# Editing a nanobody against Pezizomycotina thioredoxin

Target, thioredoxin from Pezizomycotina: MASSGVHNLQAHNSKADFDSARAETGTLMVVDFFATWCGPCKAIAPQVVKMSSTYPSARFYKIDVDEVPEVAQELSIRAMPTFVLFKDGQEVATVVGANPTALEAAIKQHV

Starting nanobody, numbered sequentially along the chain: QVQLVESGGGLVQAGGSLRLSCAASGFTSEPRGMAWYRQAPGKEREWVAAIRVPGGNTRYADSVKGRFTISRDNAKNTVYLQMNSLKPEDTAVYYCNVNLAINWSQFEFYWGQGTQVTVSA

The two are predicted to dock like this:
């Protein structure tokens, strides 16, 4: 059991780190693509942090599209926030927009 | 309309240096960041370096750290790539790239036509 109230929302600042995290098997990887100038991204962020505590078996990451544009470009991200879910290196779901209900449903389905 | 024009490519011997330039114009809003990518024959395009326009933070692919330096002209939307200690594996077409915010939740990437860099053994 993970520590109560502890979440693991990590920022990745390189493509190499993202590729390594994506390659891990056995657990759901949830990636929040955001930018600091994106209002909806700011609005949903507290709920994503809360979900990271609710689903401690899932690995939560965030990527600033201005800091790591190469990953956003690779995955064809053009709108924010966009959440991409990976399991065993495979994209299993994408949630476009600040829709916490849809995001949590996708996490539940794949965790 | 957004235009990106790369220059400064050429043929150089291993161990040599080149400086690439990218002049960018036609933006409807401020760019968020500028970057260099490269594509070697038979390979996929790969990221090389990026500079964030706010703050000026720079980042580099592991394969070029310590050898390449990205920089930006303070007065112009011009980005440079100083390439030192060049190796034959650096041979590629180098592309300039710009990340432009379209609105508060969307962005777009723009590309130049590329400039050839060839490093002979």
């Amino acid at each position: 059991m993970a520590s109560s109230g502890v979440h693991n929302l990590q920022a990745h600042n390189s493509k190499a780190d993202f590729d390594s995290a994506r390659a891990e098997t056995g657990t759901l990887m949830v990636v929040d693509f955001f930018a600091t100038w994106c209002g909806p991204c700011k609005a949903i962020a507290p709920q994503v942090v809360k979900m990271s505590s609710t689903y401690p078996s899932a690995r939560f990451y965030k990527i600033d599209v201005d800091e790591v544009p190469e990953v956003a470009q690779e995955l064809s991200i053009r709108a924010m926030p966009t959440f991409v879910l990976f399991k065993d290196g495979q994209e299993v779901a994408t949630v476009v927009g600040a829709n916490p209900t849809a995001l949590e449903a996708a996490i539940k389905q794949h965790v | 309309q957004v235009q990106l024009v790369e220059s400064g490519g050429g043929l150089v011997q291993a161990g040599g240096s080149l400086r690439l330039s990218c002049a960018a114009s036609g933006f409807t809003s401020e760019p968020r960041g500028m970057a260099w990518y490269r594509q070697a024959p038979g390979k996929e395009r790969e990221w090389v370096a990026a500079i964030r326009v706010p703050g000026g933070n720079t980042r580099y692919a592991d394969s070029v750290k310590g050898r390449f330096t990205i920089s930006r002209d303070n007065a112009k939307n011009t980005v440079y790539l100083q390439m030192n200690s060049l190796k034959p594996e650096d041979t590629a077409v180098y592309y300039c790239n710009v990340n432009l915010a379209i609105n508060w939740s969307q962005f777009e990437f723009y590309w130049g036509q590329g400039t050839q860099v060839t490093v002979s053994a």

All structures and binding effects described here were computed, not observed in experiments.

## CDR1 beside the target's Asp66 and Pro69

The first design changed the nanobody's glycine 33 to valine, and the edit was computed to be favorable. Gly33 had made no steady contact, whereas Val33 packed against the target's Asp66 and Pro69, although the binder's Phe109 lost contact with that proline. The small branched side chain probably filled space that glycine had left empty. This design became the current lead.

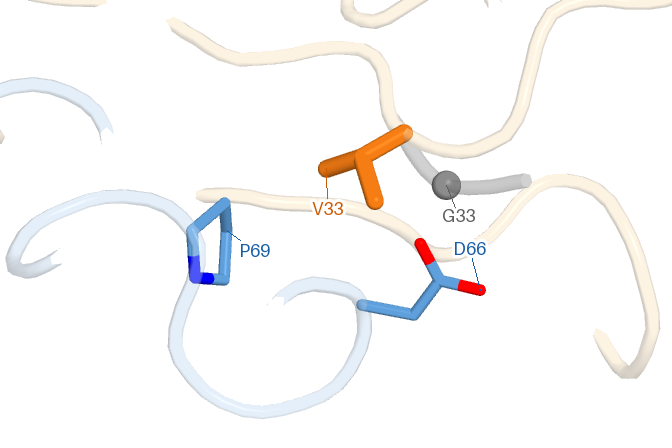
Glycine 33 to valine beside the target's Asp66 and Pro69, with the old side chain in gray, the new one in orange and target residues in blue. Dashes in these pictures mark polar contacts in a single prediction; the text follows the consensus of the predictions, so the two can differ.

Enlarging valine 33 to isoleucine was predicted to diminish binding. Both side chains packed against the target's Asp66 and Pro69, so the contacts did not explain the loss, though the space may have been too tight for another carbon. Val33 was retained.

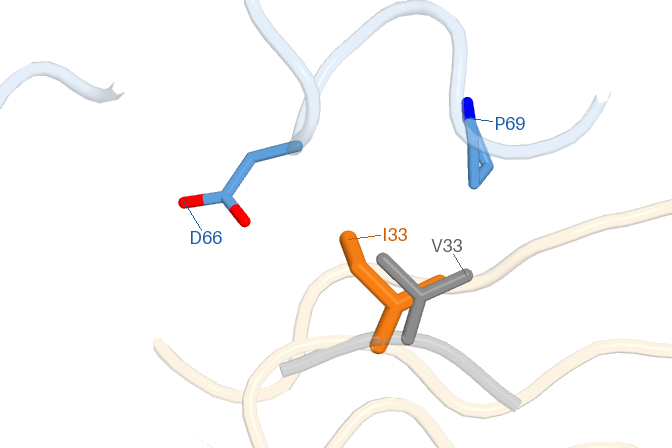
Valine 33 to isoleucine, with the target's Asp66 and Pro69.

## CDR2 and the CDR3 strand

A design combining asparagine 57 to lysine, serine 105 to threonine and phenylalanine 107 to tyrosine was more likely to bind, by the model. In CDR2, Lys57 formed a salt bridge with the target's Glu67, where asparagine had had no steady partner. In CDR3, Thr105 kept the backbone hydrogen bond to the target's Met80 and added packing against Pro40. Tyr107 preserved the backbone bond to the target's Arg78 and most of the ring's packing, losing Ile77 but gaining a hydrogen bond to Asp66. No single edit could be credited, and all three were carried forward.

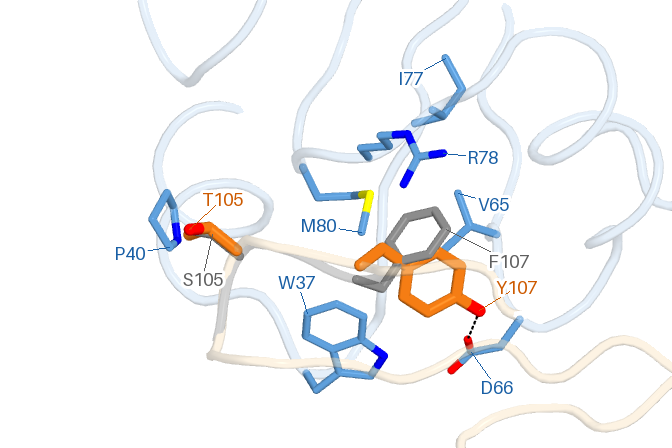
Phenylalanine 107 to tyrosine and serine 105 to threonine, with target residues including Trp37, Pro40, Asp66, Arg78 and Met80.

Changing arginine 59 to tyrosine in CDR2 was computed to be strongly unfavorable. Arg59 had formed a salt bridge with the target's Glu70 and a hydrogen bond to the backbone of Glu67. With tyrosine, the complex could not be placed reliably, so no new contacts could be assigned. A long, positive side chain was probably important at this acidic patch, and Arg59 stayed.

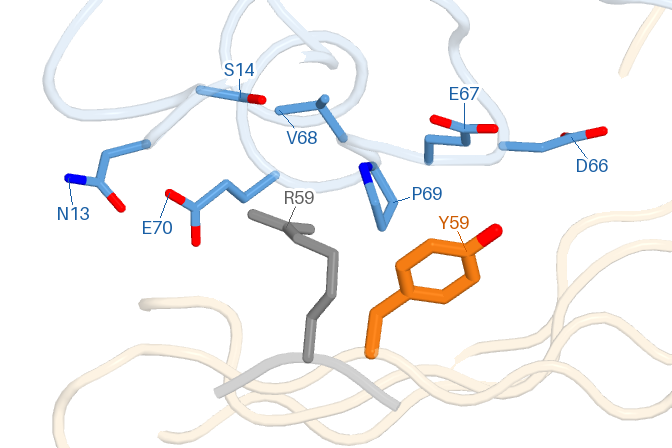
Arginine 59 to tyrosine, with target residues including Glu67, Pro69 and Glu70.

The paired CDR3 edits glutamine 106 to glutamate and tyrosine 107 to isoleucine were predicted to boost binding. Glu106 packed against the target's Ala79, which glutamine had only grazed. Ile107 gave up the hydrogen bond to the target's Asp66 and the contact with Val65, but still packed against Trp37, Arg78 and Met80 and kept the backbone bond to Arg78. An aromatic ring thus appeared dispensable here, although the two edits' contributions could not be separated. Both entered the current lead.

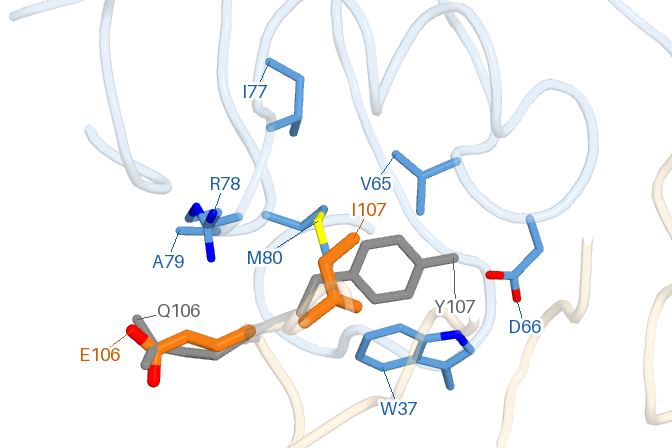
Tyrosine 107 to isoleucine and glutamine 106 to glutamate, with target residues including Trp37, Arg78, Ala79 and Met80.

## The end of CDR3 near the target's Arg78

Editing phenylalanine 109 to tyrosine left predicted binding about the same. Both rings lay against the target's Gln73, Ile77 and Arg78. Tyrosine added a hydrogen bond to the Ile77 backbone but lost contact with Ser76, and the exchange apparently brought no net benefit. Phe109 was kept.

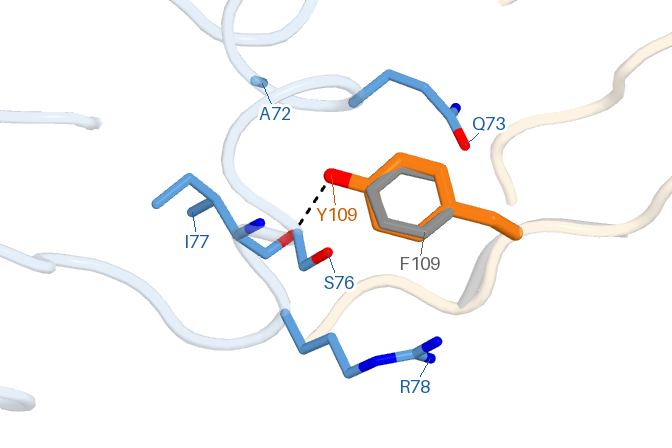
Phenylalanine 109 to tyrosine, with target residues including Gln73, Ser76, Ile77 and Arg78.

With glutamate 108 changed to tryptophan, the nanobody was less likely to bind, by the model. Glu108 had made only marginal contact with the target's Arg78 in the current lead, and Trp108 found no steady partner at all. Nearby packing also shifted, with the binder's Ile107 trading the target's Trp37 for Val65. Removing a negative charge near an arginine, or disturbing the loop, may have caused the loss. The edit was dropped.

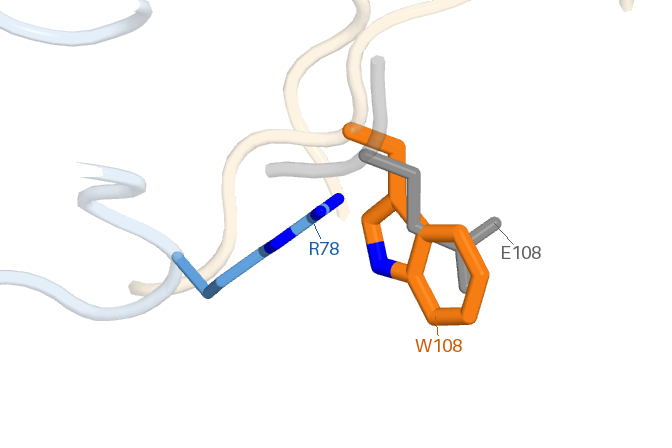
Glutamate 108 to tryptophan, with the target's Arg78.

## CDR2 and the loops on either side

In CDR2, arginine 52 to leucine was computed to be roughly neutral. Arg52 had packed against the target's Asp66 and Glu67 and formed a salt bridge with the latter. Leu52 packed only against Asp66, while the binder's Arg59 gained a hydrogen bond to the backbone of the target's Ala11. The lost bridge seemed expendable, perhaps because the binder's Lys57 also paired with Glu67. The current lead was unchanged.

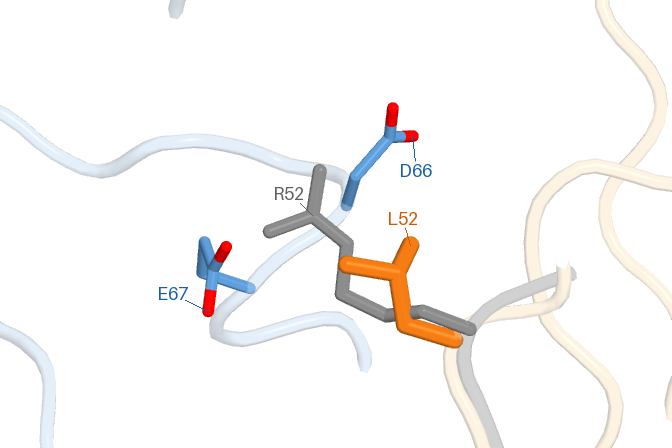
Arginine 52 to leucine, with the target's Asp66 and Glu67.

Together, isoleucine 107 to valine and phenylalanine 109 to tryptophan were predicted to diminish binding. Val107 touched the same target residues as isoleucine and kept the backbone bond to Arg78. Trp109 still met the target's Gln73, but exchanged packing on Ser76, Ile77 and Arg78 for Pro69 and Ala72, and formed a hydrogen bond to the Ile77 backbone. Either looser filling by valine or the bulk of tryptophan could have been responsible. Neither edit was adopted.

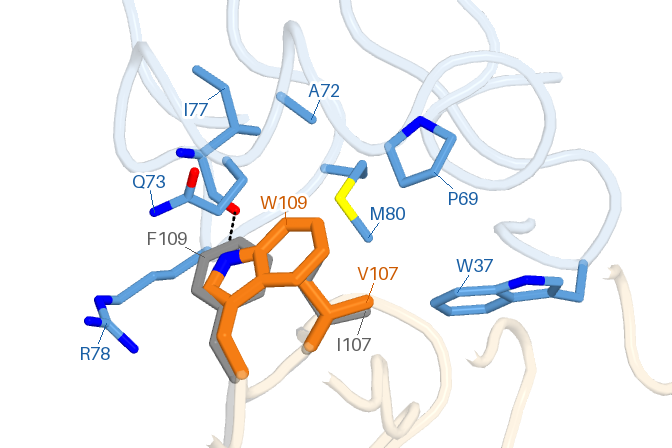
Phenylalanine 109 to tryptophan and isoleucine 107 to valine, with target residues including Trp37, Pro69, Ala72, Gln73 and Arg78.

The next design changed arginine 32 to tyrosine, arginine 52 to alanine and threonine 105 to serine, and was computed to be unfavorable. In CDR1, Tyr32 had no steady contact, whereas arginine had packed against the target's Trp37 and formed a salt bridge with Asp66. Ala52 lost the bridge to the target's Glu67 and only brushed Asp66. Ser105 kept the backbone bond to the target's Met80 but no longer packed against Pro40. Since leucine had shown the bridge at position 52 to be expendable, the other lost contacts were likelier causes, though none was isolated. The design was set aside.

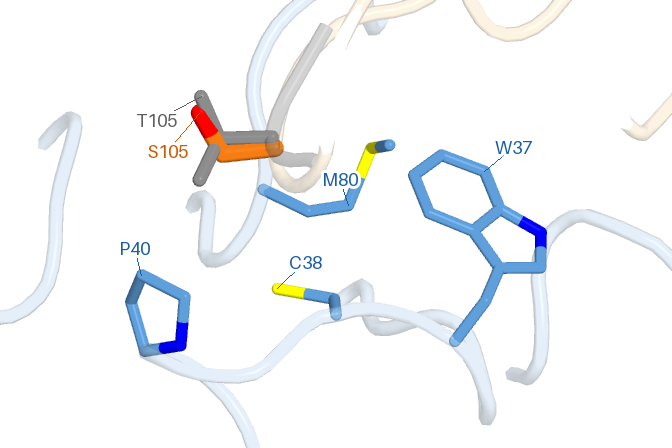
Threonine 105 to serine, with the target's Trp37, Cys38, Pro40 and Met80.

Changing arginine 52 to histidine made the nanobody about as likely to bind, by the model. Like leucine, His52 packed against the target's Asp66 and formed no salt bridge with Glu67. This supported the inference that the position did not need a full positive charge. Arg52 remained.

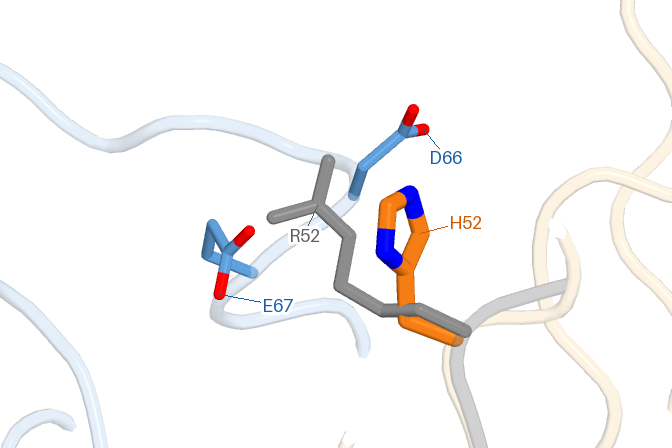
Arginine 52 to histidine, with the target's Asp66 and Glu67.

## CDR3 near the target's Trp37 and Val65

Reducing tryptophan 104 to serine was predicted to boost binding. Both residues made only glancing contact with the target's Trp37, Cys38 and Gly39, so the contacts offered no explanation. A large hydrophobic ring with little to pack against may have been a liability compared with a small polar group. Ser104 was carried forward.

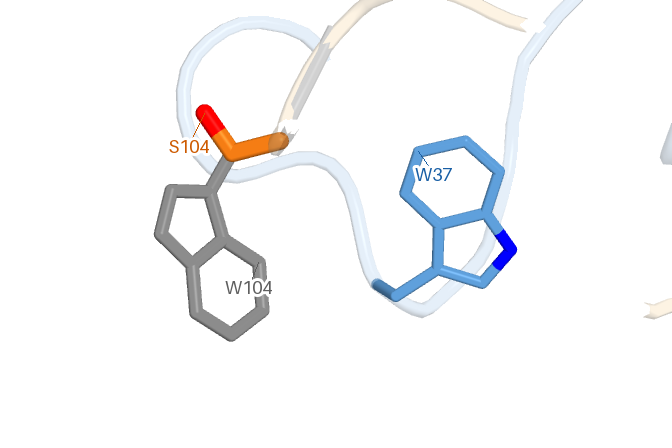
Tryptophan 104 to serine, with the target's Trp37.

The edit asparagine 99 to leucine, at the base of CDR3, was computed to be favorable. Asn99 had sat loosely near the target's Val65, Pro69 and Gln73, whereas Leu99 packed against Val65, a plausible benefit of matching one nonpolar side chain with another. The binder's Ile107 also reached Val65, and its Arg32 and Arg52 gained packing and a salt bridge, respectively, with the target's Asp66. Meanwhile, Glu106 and Phe109 in CDR3 lost some packing. This design became the current lead.

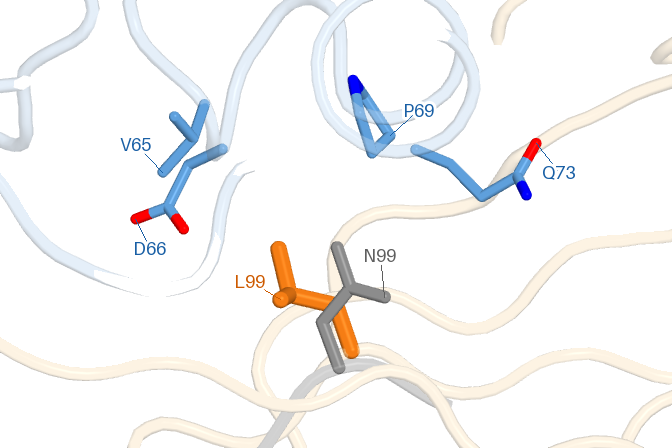
Asparagine 99 to leucine, with the target's Val65, Asp66, Pro69 and Gln73.

Predicted binding was essentially unchanged by asparagine 103 to serine. Each side chain merely skimmed the target's Trp37, suggesting that this exchange of small polar residues lay at the margin of the interface. Asn103 was kept.

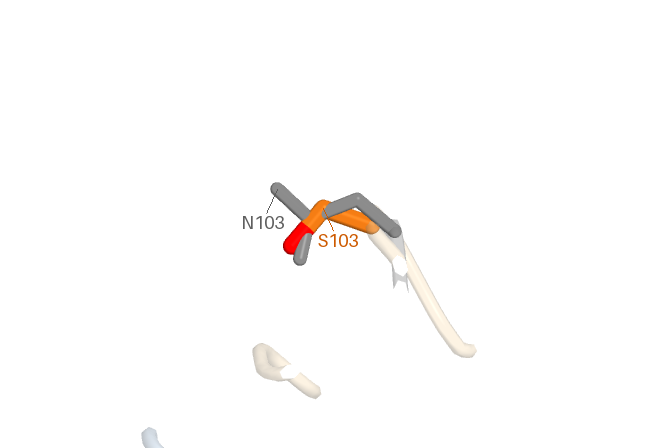
Asparagine 103 to serine, with no target residue near enough to be drawn.

## Side chains across the three loops

In CDR2, lysine 57 to tyrosine was computed to be about neutral. The salt bridge to the target's Glu67 gave way to packing against Ala11 and His12 and a hydrogen bond to His12. The binder's Arg52 also lost its bridge to the target's Asp66. The new contacts may have offset the lost charge pairs, and Lys57 stayed.

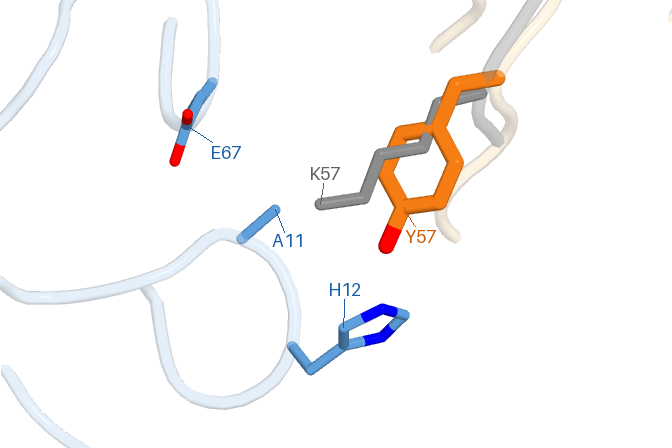
Lysine 57 to tyrosine, with the target's Ala11, His12 and Glu67.

A design with phenylalanine 109 changed to aspartate was less likely to bind, by the model. In the current lead, the ring lay against the target's helical residues Pro69, Ala72 and Gln73, whereas Asp109 made only faint contact with Gln73. A short, charged side chain probably could not cover this surface, and renewed packing of the binder's Glu106 against the target's Ala79 did not compensate. The edit was rejected.

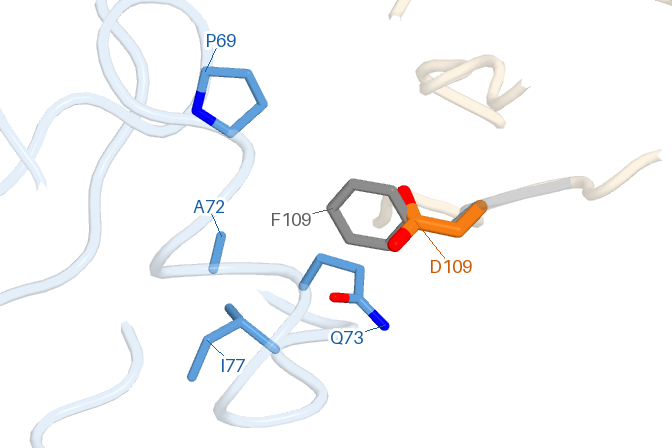
Phenylalanine 109 to aspartate, with the target's Pro69, Ala72, Gln73 and Ile77.

Reversing a charge with glutamate 106 to arginine had little effect on predicted binding. Glu106 had been only loosely in touch with the target, while Arg106 packed against its Ala79 and formed a hydrogen bond to the backbone of its Arg78. These added contacts brought no clear gain, suggesting that charge mattered little here. Glu106 was retained.

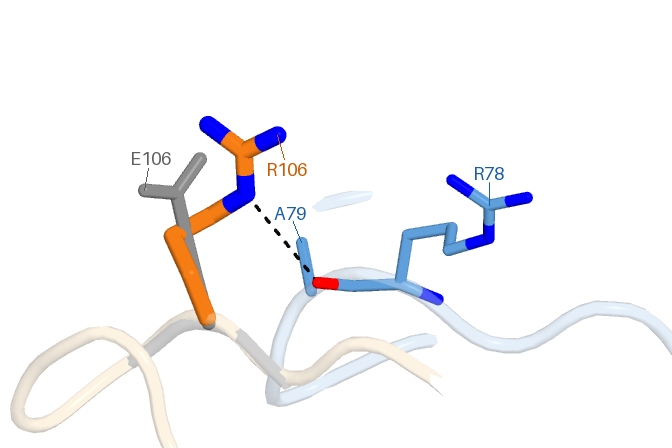
Glutamate 106 to arginine, with the target's Arg78 and Ala79.

Combining arginine 32 to tryptophan, leucine 99 to methionine and glutamate 108 to tryptophan was predicted to diminish binding sharply. Trp32 still packed against the target's Trp37 but lost both the packing and the salt bridge with Asp66. Met99 kept contact with the target's Val65 and also reached Asp66. Trp108 again had no steady partner, whereas Glu108 had formed a salt bridge with the target's Arg78 in the current lead. The lost charge pairs were a plausible cause, but only the edit at position 108 had been tested alone. None of the edits was kept.

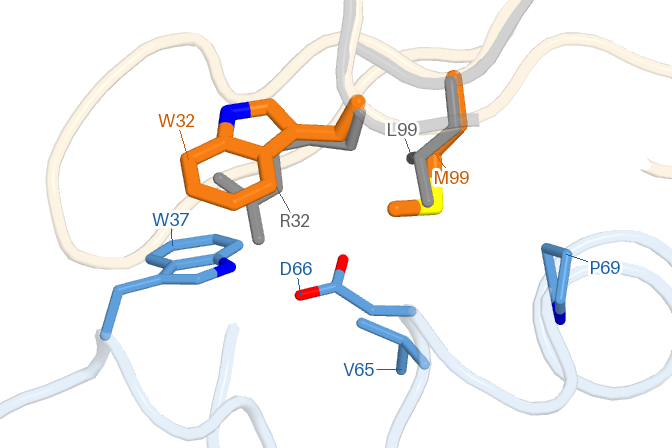
Leucine 99 to methionine and arginine 32 to tryptophan, with the target's Trp37, Val65, Asp66 and Pro69.

## The complete interface

The best design overall carried Val33, Lys57, Leu99, Ser104, Thr105, Glu106 and Ile107. By the model, it was far more likely to bind than the starting nanobody, and its interface was predicted with confidence.

Its sequence: QVQLVESGGGLVQAGGSLRLSCAASGFTSEPRVMAWYRQAPGKEREWVAAIRVPGGKTRYADSVKGRFTISRDNAKNTVYLQMNSLKPEDTAVYYCNVLLAINSTEIEFYWGQGTQVTVSA

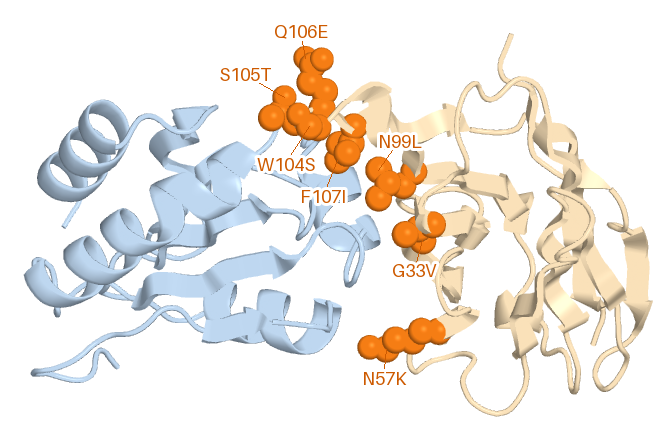
The whole final complex, with the target in pale blue, the nanobody in pale orange and the side chains that differ from the start as orange spheres.

## What the predictions favored

The predictions favored positive charge facing the target's acidic Asp66, Glu67 and Glu70. The clearest case was the binder's Arg59. Its Arg32 also appeared useful, although it was replaced only alongside other edits. Binder positions 52 and 57 were more permissive, accepting leucine or histidine and tyrosine, respectively.

For the target's nonpolar surface, the model preferred moderately sized aliphatic side chains on the binder: valine at 33 against Pro69, leucine at 99 against Val65, and isoleucine at 107 against Trp37, Val65 and Ile77. Binder residues 105 and 107 formed backbone hydrogen bonds with the target's Met80 and Arg78 in every variant tried at those positions, and Thr105 added packing against Pro40. Glutamate suited position 108, opposite the target's Arg78, and phenylalanine or tyrosine suited position 109, beside Gln73. The unedited framework residues Tyr37, Trp47 and Trp111 completed the interface along the target's helix at Glu70 and Gln73.

The predictions argued against tyrosine at binder position 59, isoleucine at 33, aspartate at 109 and tryptophan at 104 or 108, and less certainly against aromatic residues at 32. An added hydrogen bond or a larger side chain was not in itself enough to improve computed binding.